Side-chain replacements in a minibinder against an anti-sigma factor antagonist

The target was an anti-sigma factor antagonist from Planomonospora.

Target sequence: MTPAPGRTPAFTASAGLHDDAVIVRAIGELDLAAAPILREQVERIWALPEVAVLIMDLSELTFCDSTGLSVLVAALRRSRERGTRFLLAGVGGRLARILALTGLDEAFTRYPDVTTALQAAAGRSAQRDGDRASGPDAAPAGAP

Starting minibinder: SSFKDVLKKFKKLAKKGKTDDPELKELAKKLIKAIEEGEKMAKEYNPDGEFTDELYEKNPFISFLFDGIDDKQLEKLQKFLKKAEKEEN

Co-folded model of the target and the binder:
């Protein structure tokens, strides 16, 4: 059952398809009240056939607590069971610090933004954009 | 690598780290307490050492990092632990 139109929820999760990657954009505060919204959106993705990559765009997340983290961990565990690549994009400073302090930074594959994550999902390196640790060899590609 | 190993590492660093900052001393004490409570819960919920999503939701160490300190305190704490780690080597 979806919320009635005309209400602006504190948290939204929208999904879009780009090639064979599904992008879920989480906006707002991911807490106890919001967790079912994100969890339900992710469950819809698990019902789809042939999802090779799930990208969770967290760039507009303004708050996350332990309940919110648990949704991300559940998505990671489920993606591993299904053989779906699970990528995080746009993880903010506080959440990034907490991931490091909990040891989860090695468990989640993370990119600065959705564009970089999409490039990695397509099998192309972000080396030519410099968004990742692309070396000096990207410079001699000439012209710019 | 395991969450259990991370808790052990940070408890050790928080106990050995040195600072003249009274707020940071208090944060380190609170971190140690949260880690000890987190270790107790982890042993009860997941004796094999791997946290499930449910354990991350309820673990007092995780809650401390999200709710028990603000951004400035978290940043200070992280820097303190990194400094202690470098001095241990």
């Amino acid at each position: 059952m979806t919320p009635a139109p005309g209400r602006t929820p504190a948290f939204t999760a929208s999904a879009g398809l780009h090639d064979d990657a599904v992008i879920v954009r989480a906006i707002g505060e991911l807490d106890l009240a919001a967790a079912p919204i994100l969890r339900e959106q992710v469950e819809r993705i698990w019902a789809l056939p042939e999802v090779a990559v799930l990208i969770m765009d967290l760039s507009e997340l303004t708050f996350c607590d332990s309940t919110g983290l648990s949704v991300l961990v559940a998505a990671l565990r489920r993606s591993r069971e299904r053989g779906t690549r699970f990528l995080l994009a746009g993880v903010g400073g506080r959440l990034a610090r907490i991931l490091a302090l909990t040891g989860l930074d090695e468990a989640f594959t993370r990119y600065p933004d959705v564009t970089t994550a999409l490039q990695a999902a397509a099998g192309r390196s972000a080396q030519r954009d410099g968004d990742r640790a692309s070396g000096p060899d990207a410079a001699p590609a000439g012209a710019p | 690598s395991s969450f259990k190993d991370v808790l052990k590492k940070f408890k050790k660093l928080a106990k050995k780290g040195k600072t003249d900052d009274p707020e940071l001393k208090e944060l380190a004490k609170k971190l140690i307490k949260a880690i000890e409570e987190g270790e107790k819960m982890a042993k009860e919920y997941n004796p094999d050492g791997e946290f499930t999503d449910e354990l991350y939701e309820k673990n007092p160490f995780i809650s401390f990092l999200f709710d028990g300190i603000d951004d400035k305190q978290l940043e200070k704490l992280q820097k303190f632990l990194k400094k202690a780690e470098k001095e241990e080597n």

All structures and binding outcomes described here were computed predictions, not measurements.

In the first round, F3M/F66L showed a loss in predicted affinity, leaving the starting design as the incumbent. Binder Phe3, in helix 1, had rested on target Thr102, whereas methionine found no lasting partner. In helix 3, Leu66 lost the contacts that Phe66 had made with target Cys64 and Leu95. Either missing ring could have accounted for the loss.

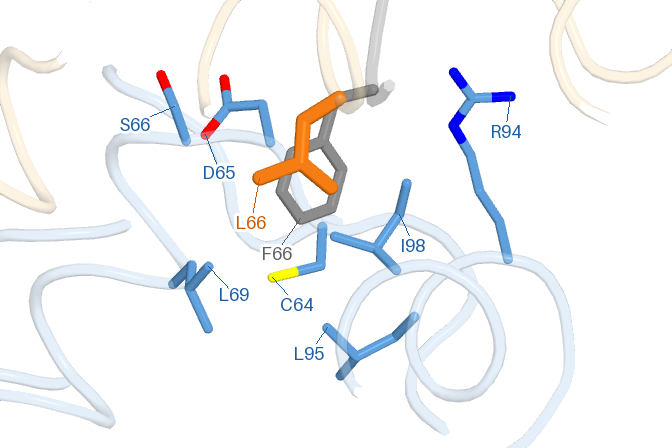
F66L beside target Cys64, Leu95 and Ile98, with the old side chain in gray, the new in orange and target residues in blue. Each close-up shows one of several predicted models, with close polar atoms joined by dashes; the text counts only contacts that most of the models share.

The D71T/L74N variant was predicted to associate far less readily than the incumbent. In binder helix 4, Asp71 had formed a salt bridge with target Arg94, and Leu74 had lain against target Arg94, Arg97, Ile98 and Leu101. The variant could not be placed reliably, perhaps because a charge pair and a hydrophobic contact were removed together.

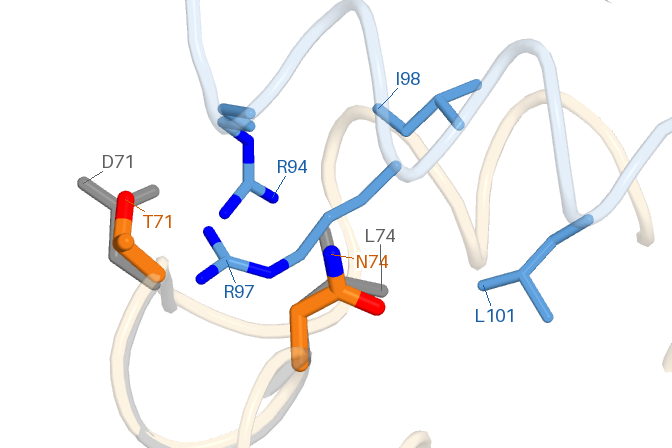
D71T/L74N, overlaid on the incumbent's pose, near target Arg94, Arg97, Ile98 and Leu101.

By prediction, E50R/L74T probably bound less strongly. Binder loop position 50 made no stable contact with either side chain. Thr74 reached only target Arg97, which also lost its hydrogen bond to binder Gln78, suggesting that a short polar residue could not cover the patch occupied by leucine.

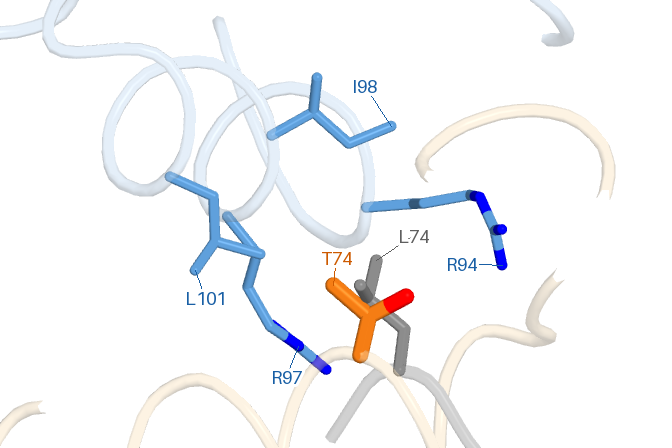
L74T with target Arg94, Arg97, Ile98 and Leu101.

Variant S63E/D67N brought a computed gain in affinity and became the incumbent. In binder helix 3, Ser63 had only grazed target Ser66, whereas the longer glutamate formed a hydrogen bond to it. Binder position 67 stayed marginal, and Phe66 lost contact with target Leu95. The new bond may have helped, as may the removal of a negative charge near target Asp65.

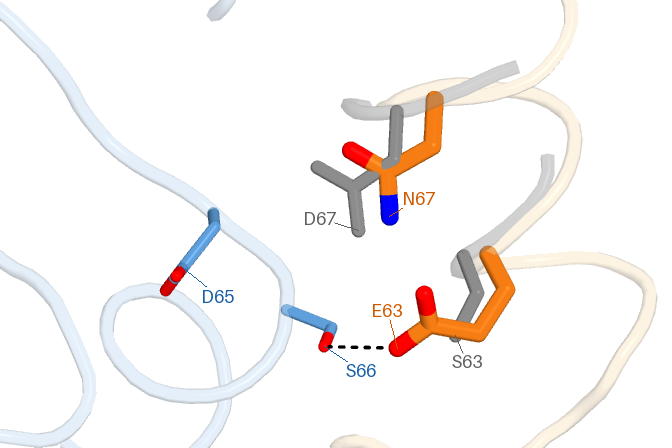
S63E/D67N beside target Asp65 and Ser66.

The N67P/E75Q variant was expected to associate far less readily, and yielded no dependable complex. Binder Asn67 had scarcely touched the target, but Glu75 in helix 4 had formed a salt bridge with target Arg97. Glutamine lacks that charge and proline may have distorted helix 3, so either could have been responsible.

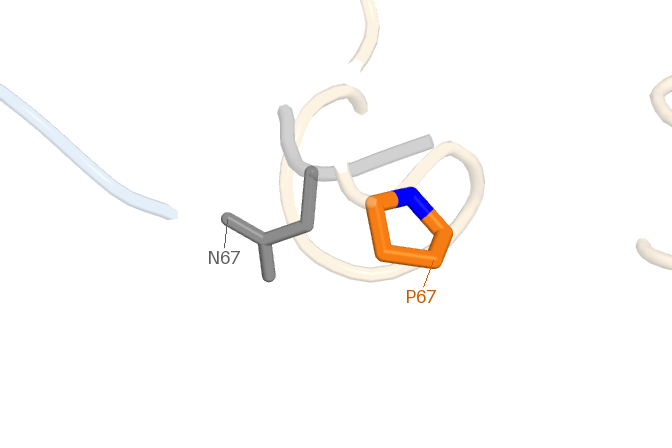
N67P overlaid on the incumbent's pose, with no target residue near enough to draw.

In the model, G38A/Q78K probably bound far less strongly, and its placement was uncertain. Binder Gly38 in helix 2 had no persistent target contact, while Gln78 in helix 4 had leaned on target Arg97. Lysine may have been repelled by that arginine, although an effect of alanine on the binder's fold could not be excluded.

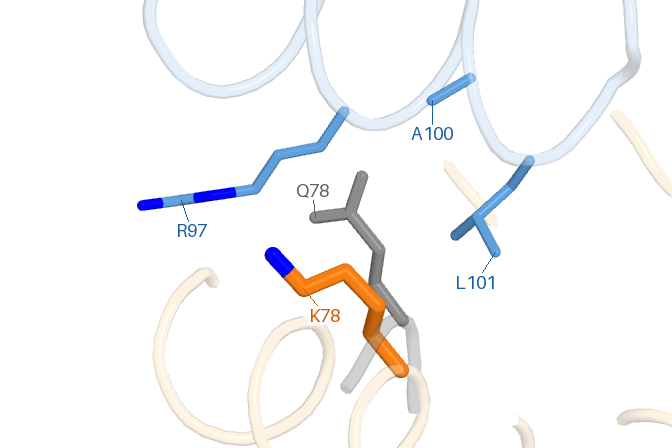
Q78K near target Arg97, Ala100 and Leu101.

Variant Y56W/E75Y showed a large loss in predicted affinity. In the binder loop, Trp56 kept the tyrosine's contacts with target Val73 and Leu104 and added Thr102, but binder Phe51 lost a backbone hydrogen bond to target Arg77. Tyr75 still touched target Arg97 without the salt bridge, again hinting that the acid mattered.

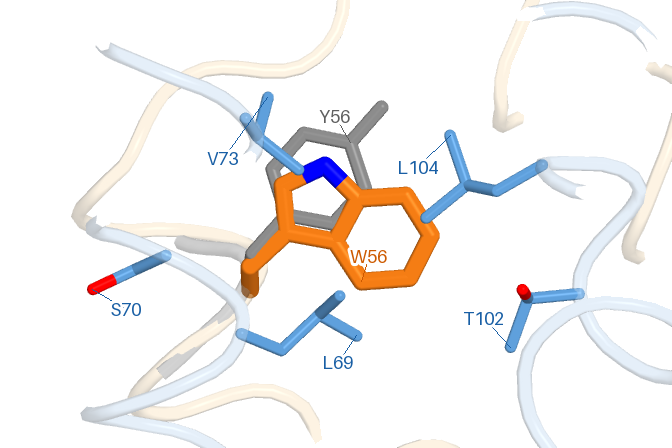
Y56W among target Val73, Thr102 and Leu104.

The single replacement F10R was predicted to make the binder associate more readily, and was carried forward. Phe10 in helix 1 had packed against target Leu101, whereas arginine formed hydrogen bonds to the backbone of target Ala100 and Leu101. These lie near the end of a helix, where exposed carbonyl groups probably suited a long, positively charged donor.

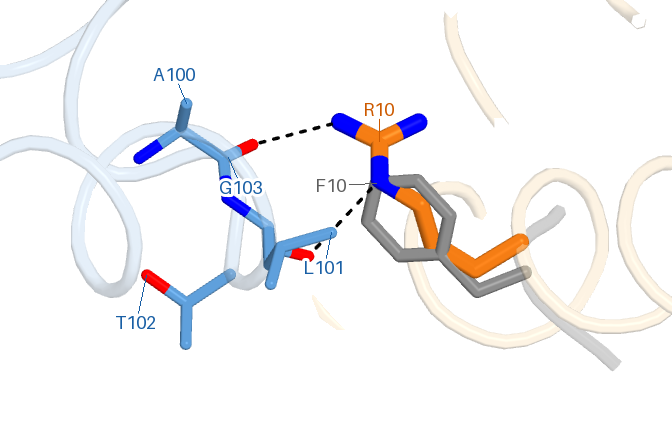
F10R beside target Ala100, Leu101, Thr102 and Gly103.

As modelled, F66S/E85F probably bound about as strongly as the incumbent, which was retained. Serine at binder position 66 gave up target Cys64 and Leu69 but hydrogen-bonded to the backbone of target Ser66. In helix 4, Phe85 reached the target's terminal Gly142, Ala143 and Pro144, where Glu85 had held nothing. These additions may have offset the loss of the ring.

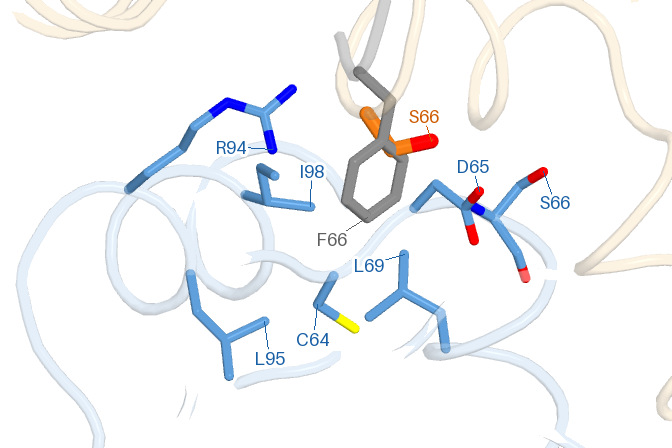
F66S with target Cys64, Asp65, Ser66, Leu69 and Ile98.

Variant R10H/F66W gave a large computed loss in affinity. Binder His10 kept the hydrogen bond to the backbone of target Leu101 but not to Ala100. Binder Trp66 gained packing against target Arg94 and Leu95 while losing Leu69. Histidine may have been too short, or the indole too bulky to sit as phenylalanine had.

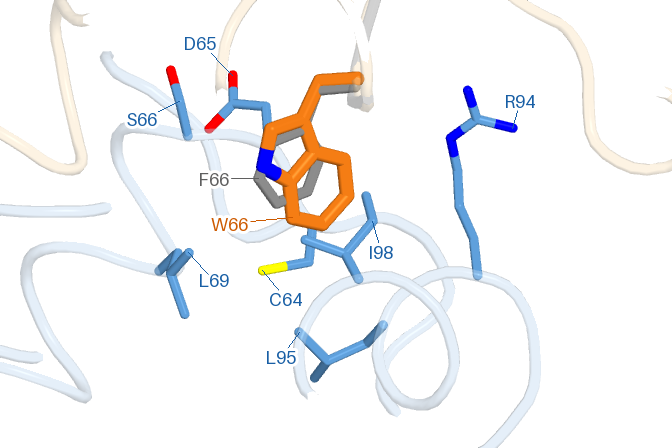
F66W among target Leu69, Arg94, Leu95 and Ile98.

The Y45K/I62V variant was predicted to associate more readily and became the incumbent. Binder position 45, in helix 2, had no steady contact before or after. In helix 3, Ile62 had touched target Thr102, while the smaller valine met target Ser66. The binder loop also adjusted: Phe51 gained target Leu76, Asp53 gained target Val73, and Lys58 took over from Glu57 the backbone hydrogen bond to target Ser66. Valine may have let the loop settle, though neither replacement was tested alone.

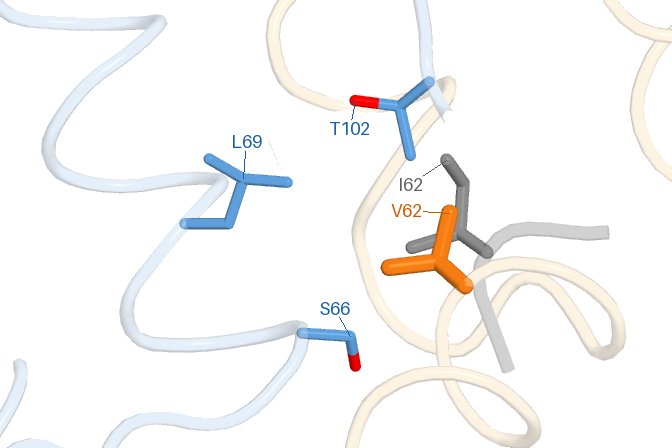
I62V near target Ser66, Leu69 and Thr102.

By prediction, L65Q/N67Q probably bound far less strongly. In binder helix 3, Gln65 preserved the leucine's contacts with target Ile98 and Leu101 and its backbone hydrogen bond to target Arg94, while Gln67 lost only glancing contacts. These small differences did not explain the result, although burying an amide against hydrophobic residues may have been costly.

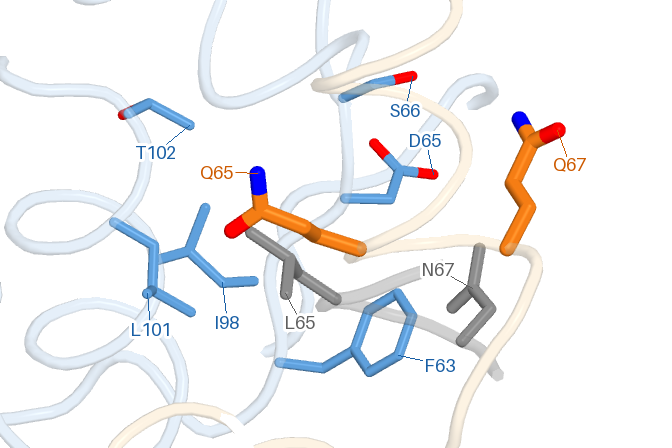
L65Q/N67Q with target Phe63, Asp65, Ile98 and Leu101.

Variant F61L/Q78N showed a large loss in modelled affinity. Binder Phe61 in helix 3 had covered target Leu101 and Thr102, but leucine merely brushed Thr102. Binder Asn78 bonded to the backbone of target Arg97 and shifted its packing from that residue to Leu101. Binder Val6 and Phe51 also lost packing contacts, suggesting a wider disturbance.

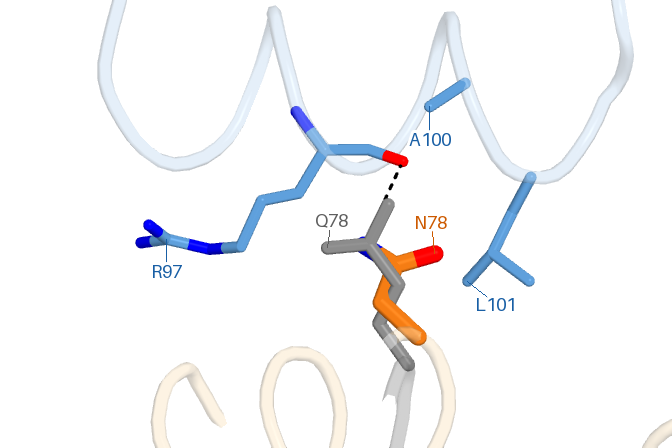
Q78N beside target Arg97, Ala100 and Leu101.

The K58I/Q78M variant was expected to associate less readily than the incumbent. Binder Ile58 lost the backbone hydrogen bond to target Ser66, which reverted to binder Glu57. Met78 lay against target Arg97 and Leu101 but lacked the glutamine's hydrogen bond, so the added hydrophobic contact apparently did not compensate.

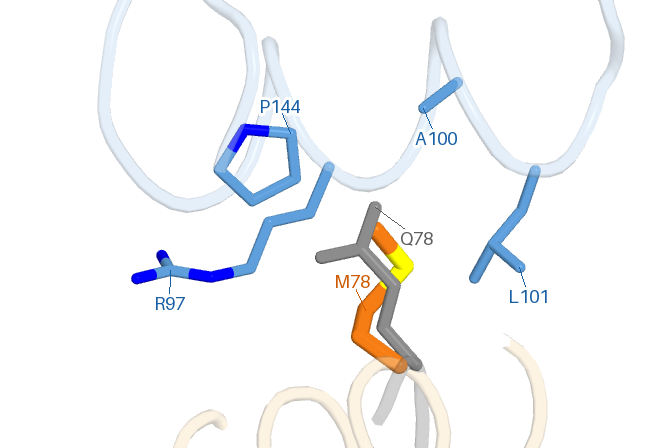
Q78M near target Arg97, Ala100, Leu101 and Pro144.

As computed, F66I probably bound far less strongly. Isoleucine touched target Phe63 but lost target Cys64, Leu69 and Leu95, and binder Leu65 and Leu74 both came away from target Ile98. Since serine had been tolerated alongside E85F, the likely cause was a branched shape that disturbed its neighbours while offering little in place of the ring.

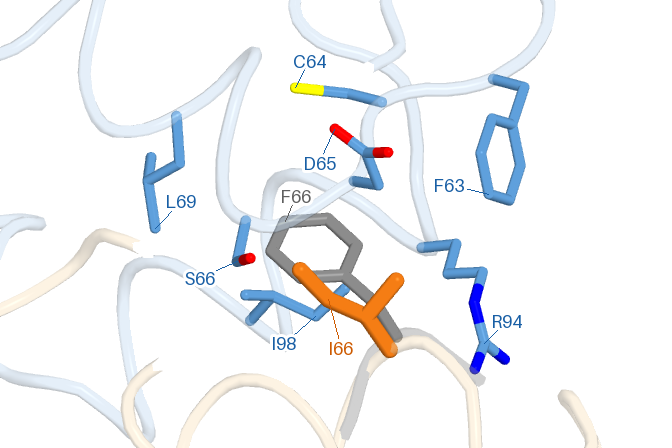
F66I among target Phe63, Cys64, Leu69 and Ile98.

Variant L65E gave a large loss in predicted affinity, with no trustworthy binding pose. Binder Leu65 had rested on target Ile98 and Leu101, where a carboxylate would probably shed water without gaining a partner. This agreed with the earlier glutamine variant.

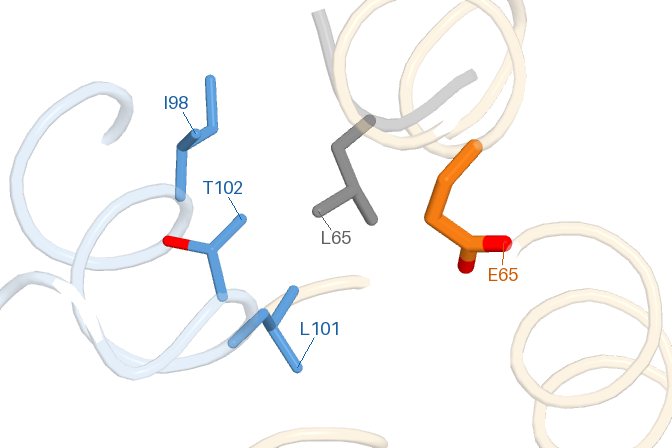
L65E beside target Ile98, Leu101 and Thr102.

The best design overall carried F10R/Y45K/I62V/S63E/D67N. It was predicted to bind far better than the starting design, through a confidently modelled interface.

Final sequence: SSFKDVLKKRKKLAKKGKTDDPELKELAKKLIKAIEEGEKMAKEKNPDGEFTDELYEKNPFVEFLFNGIDDKQLEKLQKFLKKAEKEEN

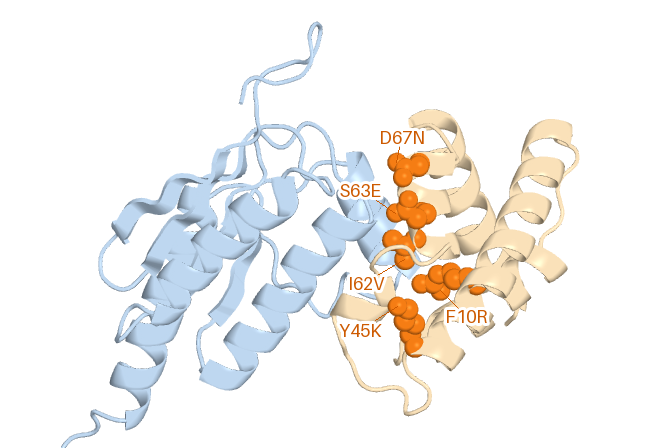
The final complex, with the target in pale blue, the binder in pale orange and side chains differing from the start as orange spheres.

Taken together, the predictions favored a hydrophobic centre of binder Phe61, Leu65, Phe66 and Leu74 over target Leu69, Leu95, Ile98, Leu101 and Thr102, with binder Phe51 and Tyr56 covering target Val73 and Leu104. Around it they favored a long donor, binder Arg10, for the backbone of target Ala100 and Leu101, and binder Val62 and Glu63 beside target Ser66. Target Arg94 and Arg97 were best met by acids at binder positions 71 and 75 and glutamine at 78.

The predictions argued most directly against glutamate at binder position 65 and isoleucine at 66. They also disfavored short polar residues at 74, loss of either acid, leucine at 61, glutamine at 65, proline at 67, lysine at 78 and tryptophan at 56 or 66, although these inferences rested on paired replacements and were less certain.